# Engineering a nanobody against a CdiI immunity protein

The target is a bacterial protein containing a CdiI immunity domain. The site considered here spans helices and loops, with aromatic, aliphatic and acidic side chains.

Target sequence: MKTLADMTFEYIWLMMFGDEDQIAPDYAVQLQESLSLYFNEMTSAEKSALSQAAERARDFLLADPDENGFTPQALVSNEQREMLDAFISGEAFESFL

Starting nanobody: ELQLVESGGGLVQAGGSLTVSCAASGRTISNFFLGWSRQAPGKERELVAGIMSSGRTEYADSVKGRFTISRDNAKNTLYLQMNSLKPEDTAMYYCAALDLRFFVSGERSDYLYWGQGTQVTVSG

Structure prediction before any mutation:
Amino acid sequence: MKTLADMTFEYIWLMMFGDEDQIAPDYAVQLQESLSLYFNEMTSAEKSALSQAAERARDFLLADPDENGFTPQALVSNEQREMLDAFISGEAFESFL
Amino acid sequence: ELQLVESGGGLVQAGGSLTVSCAASGRTISNFFLGWSRQAPGKERELVAGIMSSGRTEYADSVKGRFTISRDNAKNTLYLQMNSLKPEDTAMYYCAALDLRFFVSGERSDYLYWGQGTQVTVSG
């Protein structure tokens, strides 16, 4: 389930935060509106796996710089941080439209 | 394998301007988070500017309004235009690229690429 959850989280991320050269904005809105239908059908185990994928994504994106440290940390927007938190806490599965 | 080569560094007087470039080879840079970091003697390397594939940019407070990052995907090249240079901008400037296609399941060190650096020296 880990690999499927990682892939699913990456595609949700691209849909929400990808640029318009990758996903047309109108199409991204349609996809976002459909997510609640899938979340309503997911098991607790599936939701937990997706929350863990969001935790791995947070660790990758927000890790402090290492000794040669280049990090995207400063470019992670407040909106992106809120999404990470919502998926980690499980709030995303209750309020996502 | 992605390789990055910086150029354009040199000696410039305070208040002057300089553009540094980063030529990429081996892969296209269109799917990368790209940035410039700098390291002054005895200091930690710091990110001064970053740019996403979307064109969204961010700058360190110390360079905001003076530095402009840009990318030319057709030339596979990243740029940093530095204006109103100060002696404290003296550092080795490194081009960096982070492959974001596998960010959920990967280790950063496996997807982070660095150039060799180009020296910028600002004399007062």
């Amino acid at each position: 389930m880990k690999t499927l959850a990682d892939m699913t989280f990456e595609y949700i991320w691209l849909m929400m935060f990808g640029d318009e050269d990758q996903i047309a904005p109108d199409y991204a809105v349609q996809l976002q509106e459909s997510l609640s239908l899938y979340f309503n059908e997911m098991t607790s185990a599936e939701k937990s796996a997706l929350s863990q994928a969001a935790e791995r994504a947070r660790d990758f994106l927000l890790a402090d710089p290492d000794e040669n440290g280049f990090t995207p940390q400063a470019l992670v927007s407040n909106e992106q941080r809120e999404m990470l938190d919502a998926f980690i806490s499980g709030e995303a599965f209750e309020s996502f439209l | 394998e992605l390789q990055l080569v910086e150029s354009g560094g040199g000696l410039v007087q305070a208040g002057g301007s300089l553009t540094v470039s980063c030529a990429a080879s081996g892969r296209t840079i269109s799917n990368f988070f790209l940035g410039w970091s700098r390291q002054a003697p005895g200091k930690e390397r710091e990110l001064v500017a970053g740019i996403m594939s979307s064109g969204r940019t961010e700058y360190a407070d110390s360079v905001k309004g003076r530095f402009t990052i840009s990318r030319d995907n057709a030339k596979n090249t990243l740029y940093l235009q530095m204006n109103s240079l100060k002696p404290e901008d003296t550092a080795m400037y490194y081009c960096a690229a982070l492959d974001l296609r596998f960010f959920v399941s990967g280790e950063r060190s496996d997807y982070l690429y660095w150039g060799q650096g180009t020296q910028v020296t600002v004399s007062g």

All structures and binding effects are computed, and only experiments could confirm them. Numbering is sequential along each chain, and residues belong to the nanobody unless labelled as the target's. Each mutant is compared with the template, the best design so far.

## 1. E58R, G106D, R108K

E58R in CDR2, with G106D and R108K in CDR3, is predicted to diminish binding. Neither this mutant nor the starting nanobody can be placed reliably on the target, so contacts offer no explanation. The starting sequence remains the template.

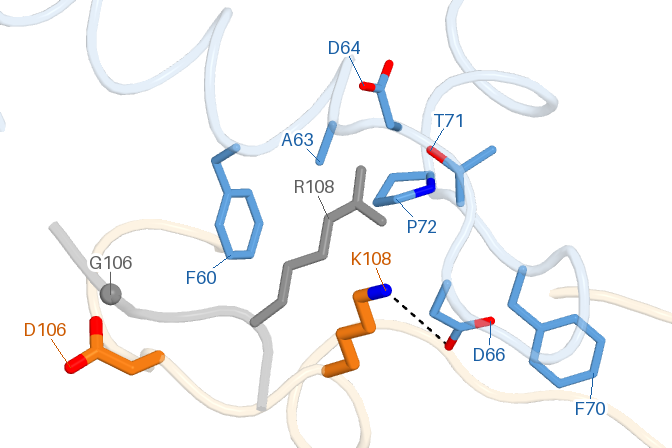
R108K and G106D are shown with target F60, D66 and F70, with old side chains gray, new ones orange and target residues blue. In every panel, a dashed line is a polar contact in that particular model; only those that persist from model to model count as bonds in the text.

## 2. V104T, E107K, R108F

The CDR3 substitutions V104T, E107K and R108F are expected to enhance affinity. A defined complex emerges. T104 rests against target D6, E10 and A57, hydrogen-bonding to the glutamate through both side chain and backbone. F108 lies against target F60, A63, D66, F70, T71 and P72, while K107 only grazes target F60.

An aromatic ring plausibly suits this largely nonpolar patch, although no substitution is tested alone. All three are carried forward.

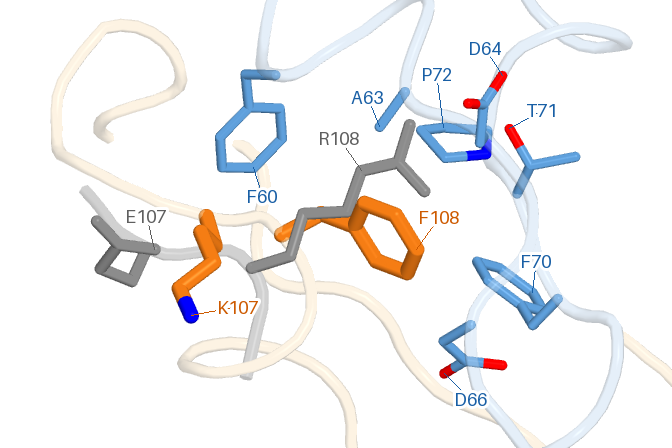
R108F and E107K are shown with target F60, F70 and P72.

## 3. L98E, T104Y, K107L

Combining L98E, T104Y and K107L is predicted to diminish binding sharply, and the template stays. The nanobody's placement becomes uncertain. Glutamate would bring charge to where L98 meets target F60 and P72, and tyrosine may be too large to reproduce threonine's hydrogen bonding with target E10.

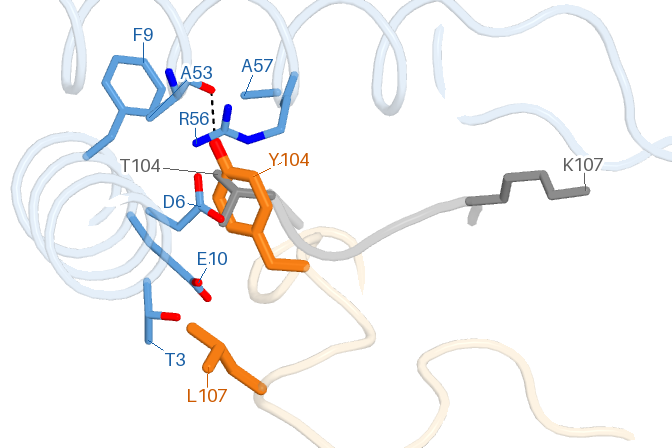
T104Y and K107L are shown with target D6, E10 and A57.

## 4. L112H

On its own, L112H in CDR3 is expected to reduce affinity greatly and is discarded. L112 sits against target F70, whereas the mutant has no dependable binding geometry. The more polar histidine is probably a poor partner for that ring.

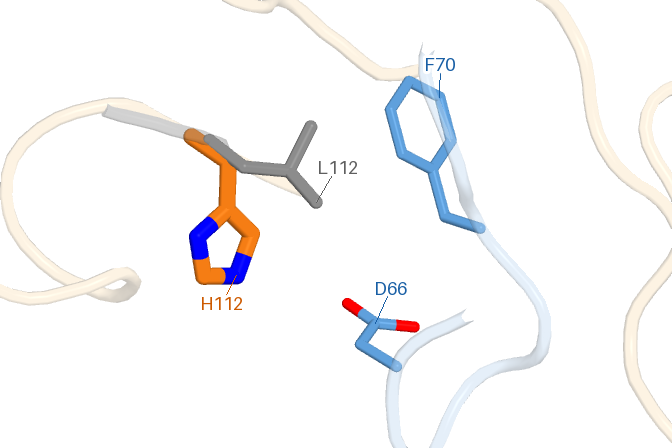
L112H is overlaid on the template's pose beside target D66 and F70.

## 5. F102A, F108R

The pair F102A and F108R is predicted to diminish binding, so neither is kept. No clear complex forms. F102 only brushes target E10 and F60, making the loss of F108's broad contact the likelier, though unproven, cause.

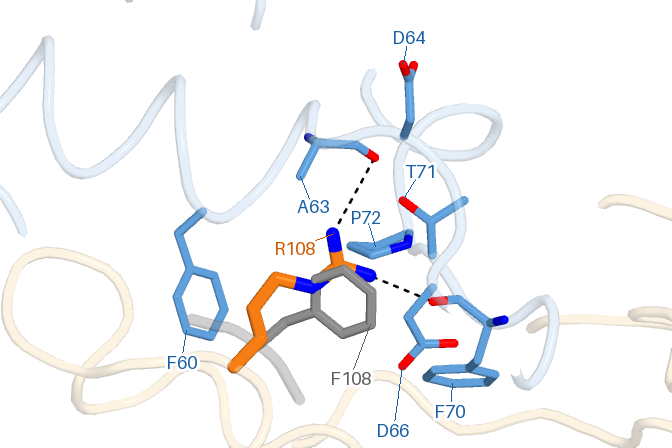
F108R is shown with target F60, A63, F70 and P72.

## 6. F103I

The single substitution F103I in CDR3 is predicted to boost binding strongly and enters the template. Isoleucine keeps the contacts with target W13, A57, F60 and L61 but gives up those with target F9 and E10, including a backbone hydrogen bond. Neighbouring T104 trades target A57 for target F9 and A53, and L100 eases away from target F60.

The smaller, β-branched side chain may fit this hydrophobic helical surface better and let the loop resettle.

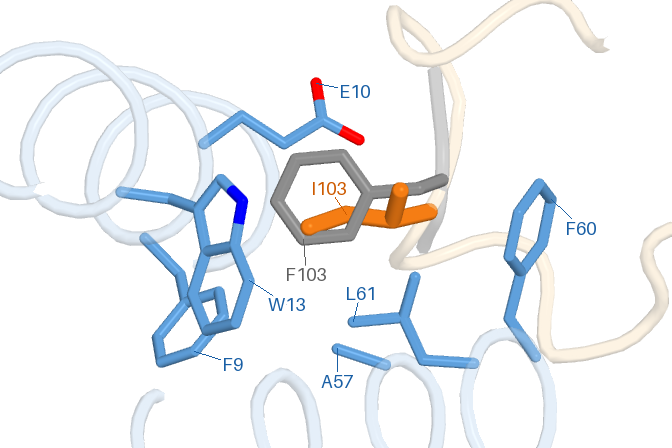
F103I is shown with target W13, A57, F60 and L61.

## 7. F33N, L112I

Together, F33N in CDR1 and L112I are expected to reduce affinity severely, leaving the template unchanged. F33 contacts target F70 and L75, and L112 also meets target F70, but the mutant cannot be positioned with confidence. Asparagine removes nonpolar surface and isoleucine alters its shape; either could be responsible.

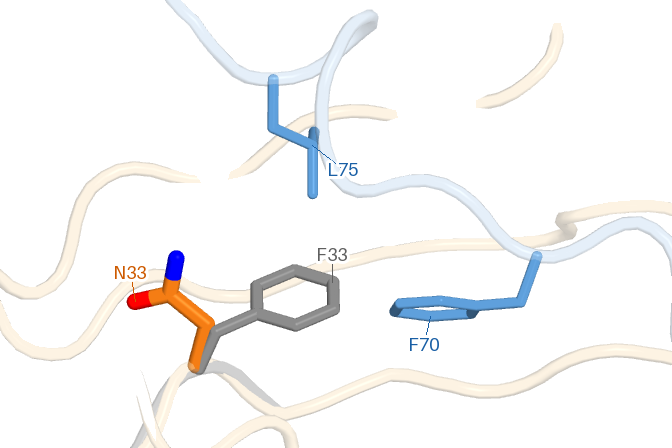
F33N is overlaid on the template's pose beside target F70 and L75.

## 8. L98I, L100Y, G106D

The mutant carrying L98I, L100Y and G106D is predicted to diminish binding markedly and is set aside. I98 retains leucine's contacts with target F60, F70 and P72, Y100 reaches target W13 and L14, and R101 gains target L14. However, D106 has no stable partner, T104 loses target F9 and a hydrogen bond to target R56, and the nanobody's own R56 loses its bond to the backbone of target L75. The new contacts apparently fail to offset these losses.

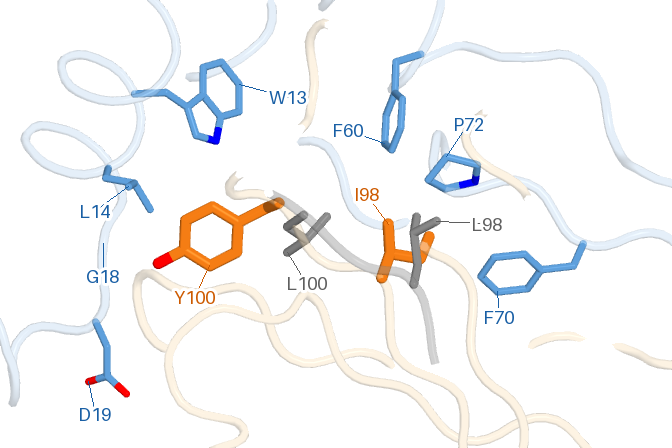
L98I and L100Y are shown with target W13, L14, F60 and P72.

## 9. S53N, E58D

In CDR2, S53N and E58D are expected to enhance affinity, and both are retained. S53 skims target D19, and asparagine extends this light contact to target F17 and G18. D58 meets target L75 as glutamate does. Elsewhere, nanobody R56 gains target S77, and the I103 backbone hydrogen-bonds to target E10 and the backbone of target A57. The benefit may therefore be indirect.

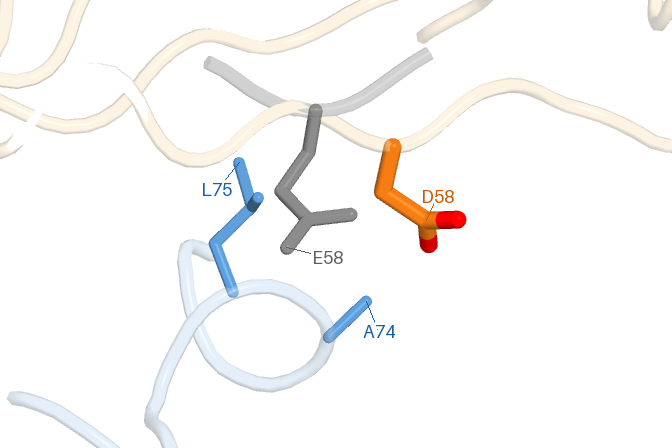
E58D is shown with target A74 and L75.

## 10. D58V, S105L, L112W

Introducing D58V, S105L and L112W is predicted to diminish binding greatly, so the template stands. The mutant has no well-defined position. Tryptophan might crowd target F70, but valine also changes the contact with target L75, and leucine adds bulk near target F60.

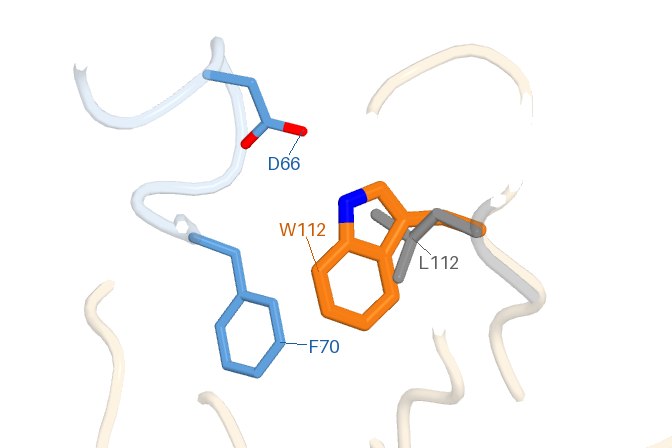
L112W is shown with target D66 and F70.

## 11. F33L, R101G, F102Y

F33L, R101G and F102Y are jointly predicted to boost binding and become part of the template. L33 keeps target P72 and L75 while releasing target F70. Like their predecessors, G101 lightly touches target E10, and Y102 target E10 and F60. These contacts do not explain the gain.

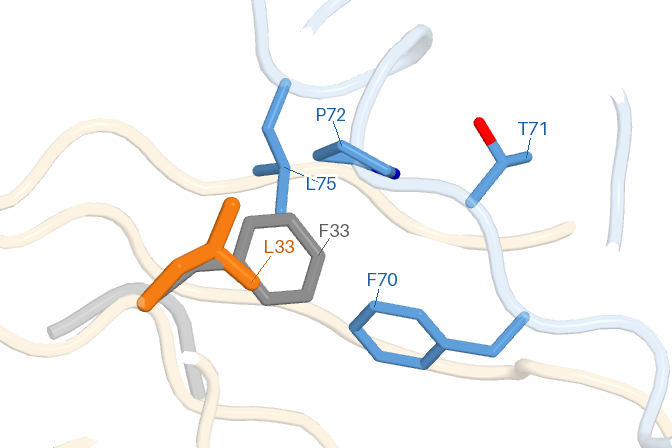
F33L is shown with target F70, P72 and L75.

## 12. L98I, S105W, F108I

A large reduction in affinity is expected from L98I, S105W and F108I, and none is adopted. The binding geometry becomes unclear. L98 and F108 share target F60, F70 and P72, so reshaping both may disrupt one hydrophobic cluster. Tryptophan may also lack room where S105 approaches target R56 and F60.

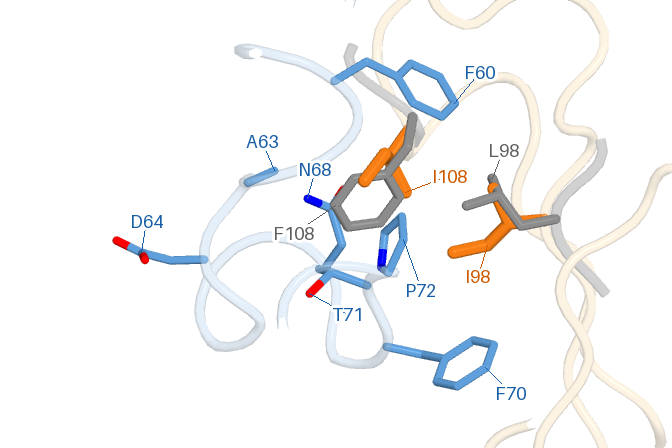
F108I and L98I are shown with target F60, F70 and P72.

## 13. R56L

R56L in the nanobody's CDR2 is predicted to leave binding essentially unchanged. Arginine hydrogen-bonds to the backbone of target L75 and contacts target S77, whereas leucine simply leans on target L75. Nonpolar contact seems to compensate for the lost bond. The template keeps arginine.

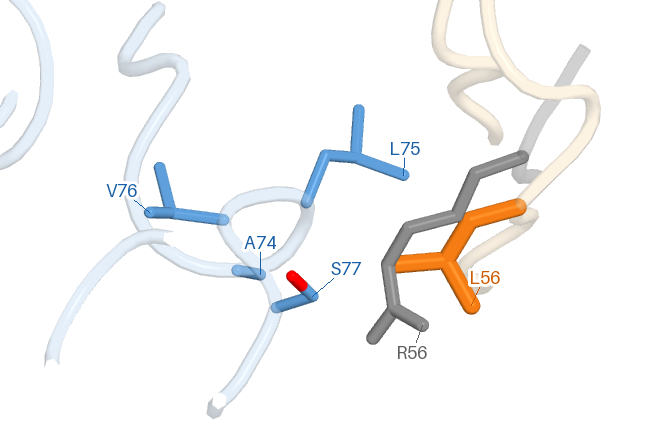
Nanobody R56L is shown with target L75 and S77.

## 14. M52H, A96I, Y102I

The set M52H, A96I and Y102I is expected to reduce affinity and is dropped. Each position keeps its partners: 96 lies against target F70, 52 skims target L75 and Q80, and 102 skims target E10 and F60. However, I103 loses its backbone bond to target A57, and W114 loses target F70. The larger I96 might displace W114, although its effect is not isolated.

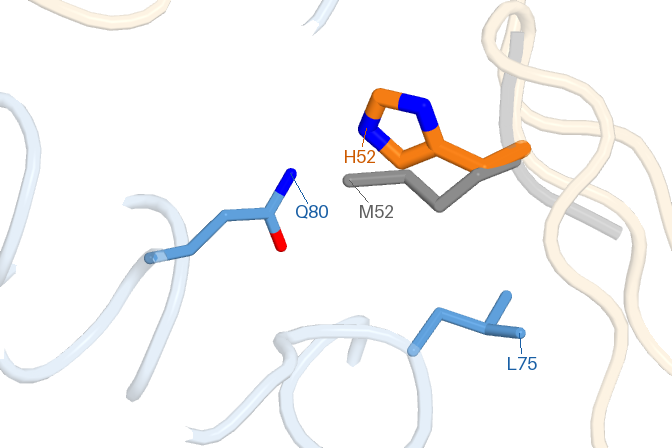
M52H is shown with target L75 and Q80.

## 15. D58P, L98T, G101V

With D58P, L98T and G101V, binding is predicted to diminish steeply, and the template is retained. No convincing complex remains. Threonine offers less nonpolar surface to target F60, F70 and P72. Proline may distort the backbone beside target A74 and L75, and valine may restrict CDR3 near target E10.

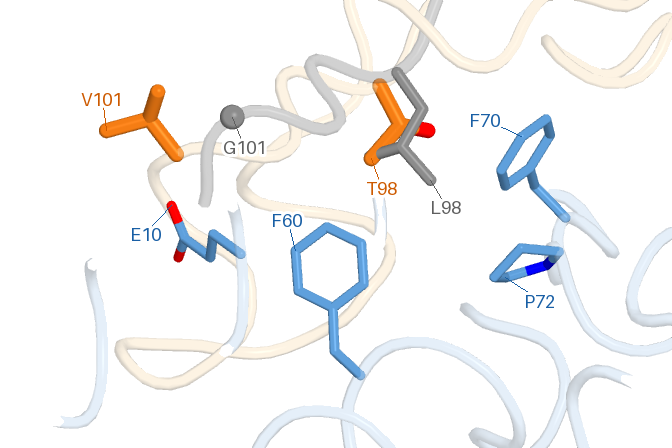
L98T and G101V are overlaid on the template's pose with target E10, F60, F70 and P72.

## 16. L33P

L33P alone is expected to reduce affinity substantially and is not kept. Proline loses target P72 and scarcely reaches target L75. Nanobody R56 and D58 also lose their hold on target L75, and L98 parts from target F70. A short, backbone-constraining residue here appears to unsettle all three CDRs' contacts.

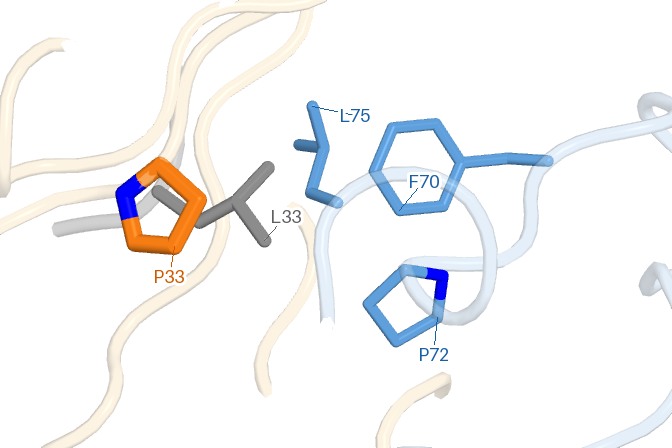
L33P is shown with target F70, P72 and L75.

## 17. N31V, L33D, I103L

N31V, L33D and I103L are predicted to diminish binding sharply, so the template holds. V31 loses a faint contact with target L14, and D33 only brushes target L75, probably because charge suits this nonpolar patch poorly. L103 lacks isoleucine's contact with target L61 and its backbone bond to target A57. L47 and L98 also release target F70, and D58 releases target L75.

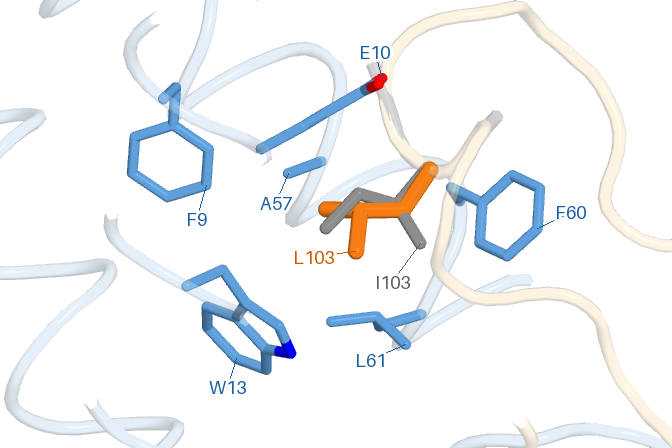
I103L is shown with target W13, A57, F60 and L61.

## 18. L33I, S54N, F108R

The combination of L33I, S54N and F108R is expected to reduce affinity greatly and is rejected. I33 keeps target P72 but loses target L75, N54 retains only a glancing contact with target F17, and I103 loses target L61. R108 hydrogen-bonds to the backbone of target F60, A63, D64 and F70, yet no longer packs against target D66 or F70. Added hydrogen bonds, it seems, need not repay lost packing.

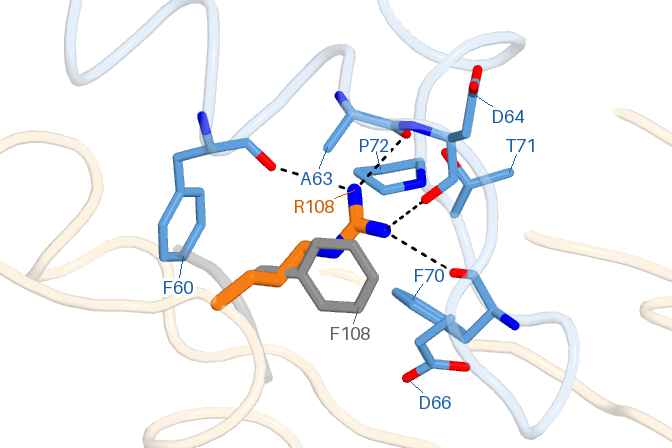
F108R is shown with target F60, A63, D64 and F70.

## The resulting design

Mutant 11 is the best overall and is predicted to bind far better than the starting nanobody, with a confidently modelled interface. It carries F33L, S53N, E58D, R101G, F102Y, F103I, V104T, E107K and R108F.

Final sequence: ELQLVESGGGLVQAGGSLTVSCAASGRTISNFLLGWSRQAPGKERELVAGIMNSGRTDYADSVKGRFTISRDNAKNTLYLQMNSLKPEDTAMYYCAALDLGYITSGKFSDYLYWGQGTQVTVSG

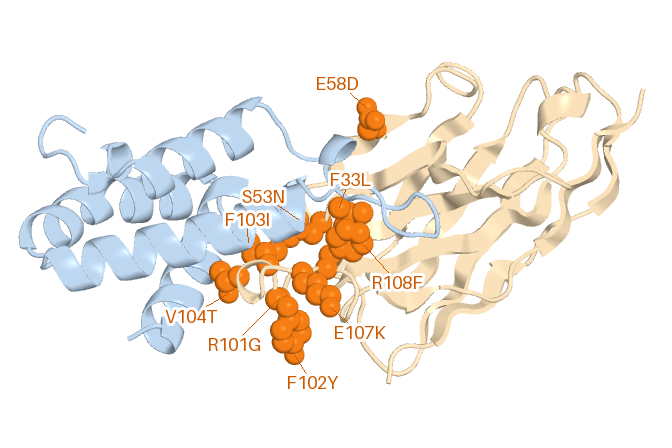
The final complex is shown with the target pale blue, the nanobody pale orange and side chains that differ from the start as orange spheres.

## What the target wants from a binder

The predictions favor closely fitted hydrophobic side chains. Against the target's helices, they prefer isoleucine at 103, which contacts target F9, W13, A57, F60 and L61, beside a small hydrogen-bonding threonine at 104 for target E10.

Along the target's loop, they favor aromatic F108 and leucines at 33, 98 and 112, which together cover target F70, P72 and L75. A96 and framework residues L47 and W114 help surround target F70. At the edge, nanobody position 56 accepts either arginine or leucine.

The clearest substitutions to avoid are L33P and L112H, each tested alone. Combined mutants also argue against polar or charged residues at 33, 98 and 108, and added bulk at 104, 105 and 112. Every exchange between leucine and isoleucine occurs in a mutant with much weaker predicted binding, which suggests that this site selects for shape as well as hydrophobicity.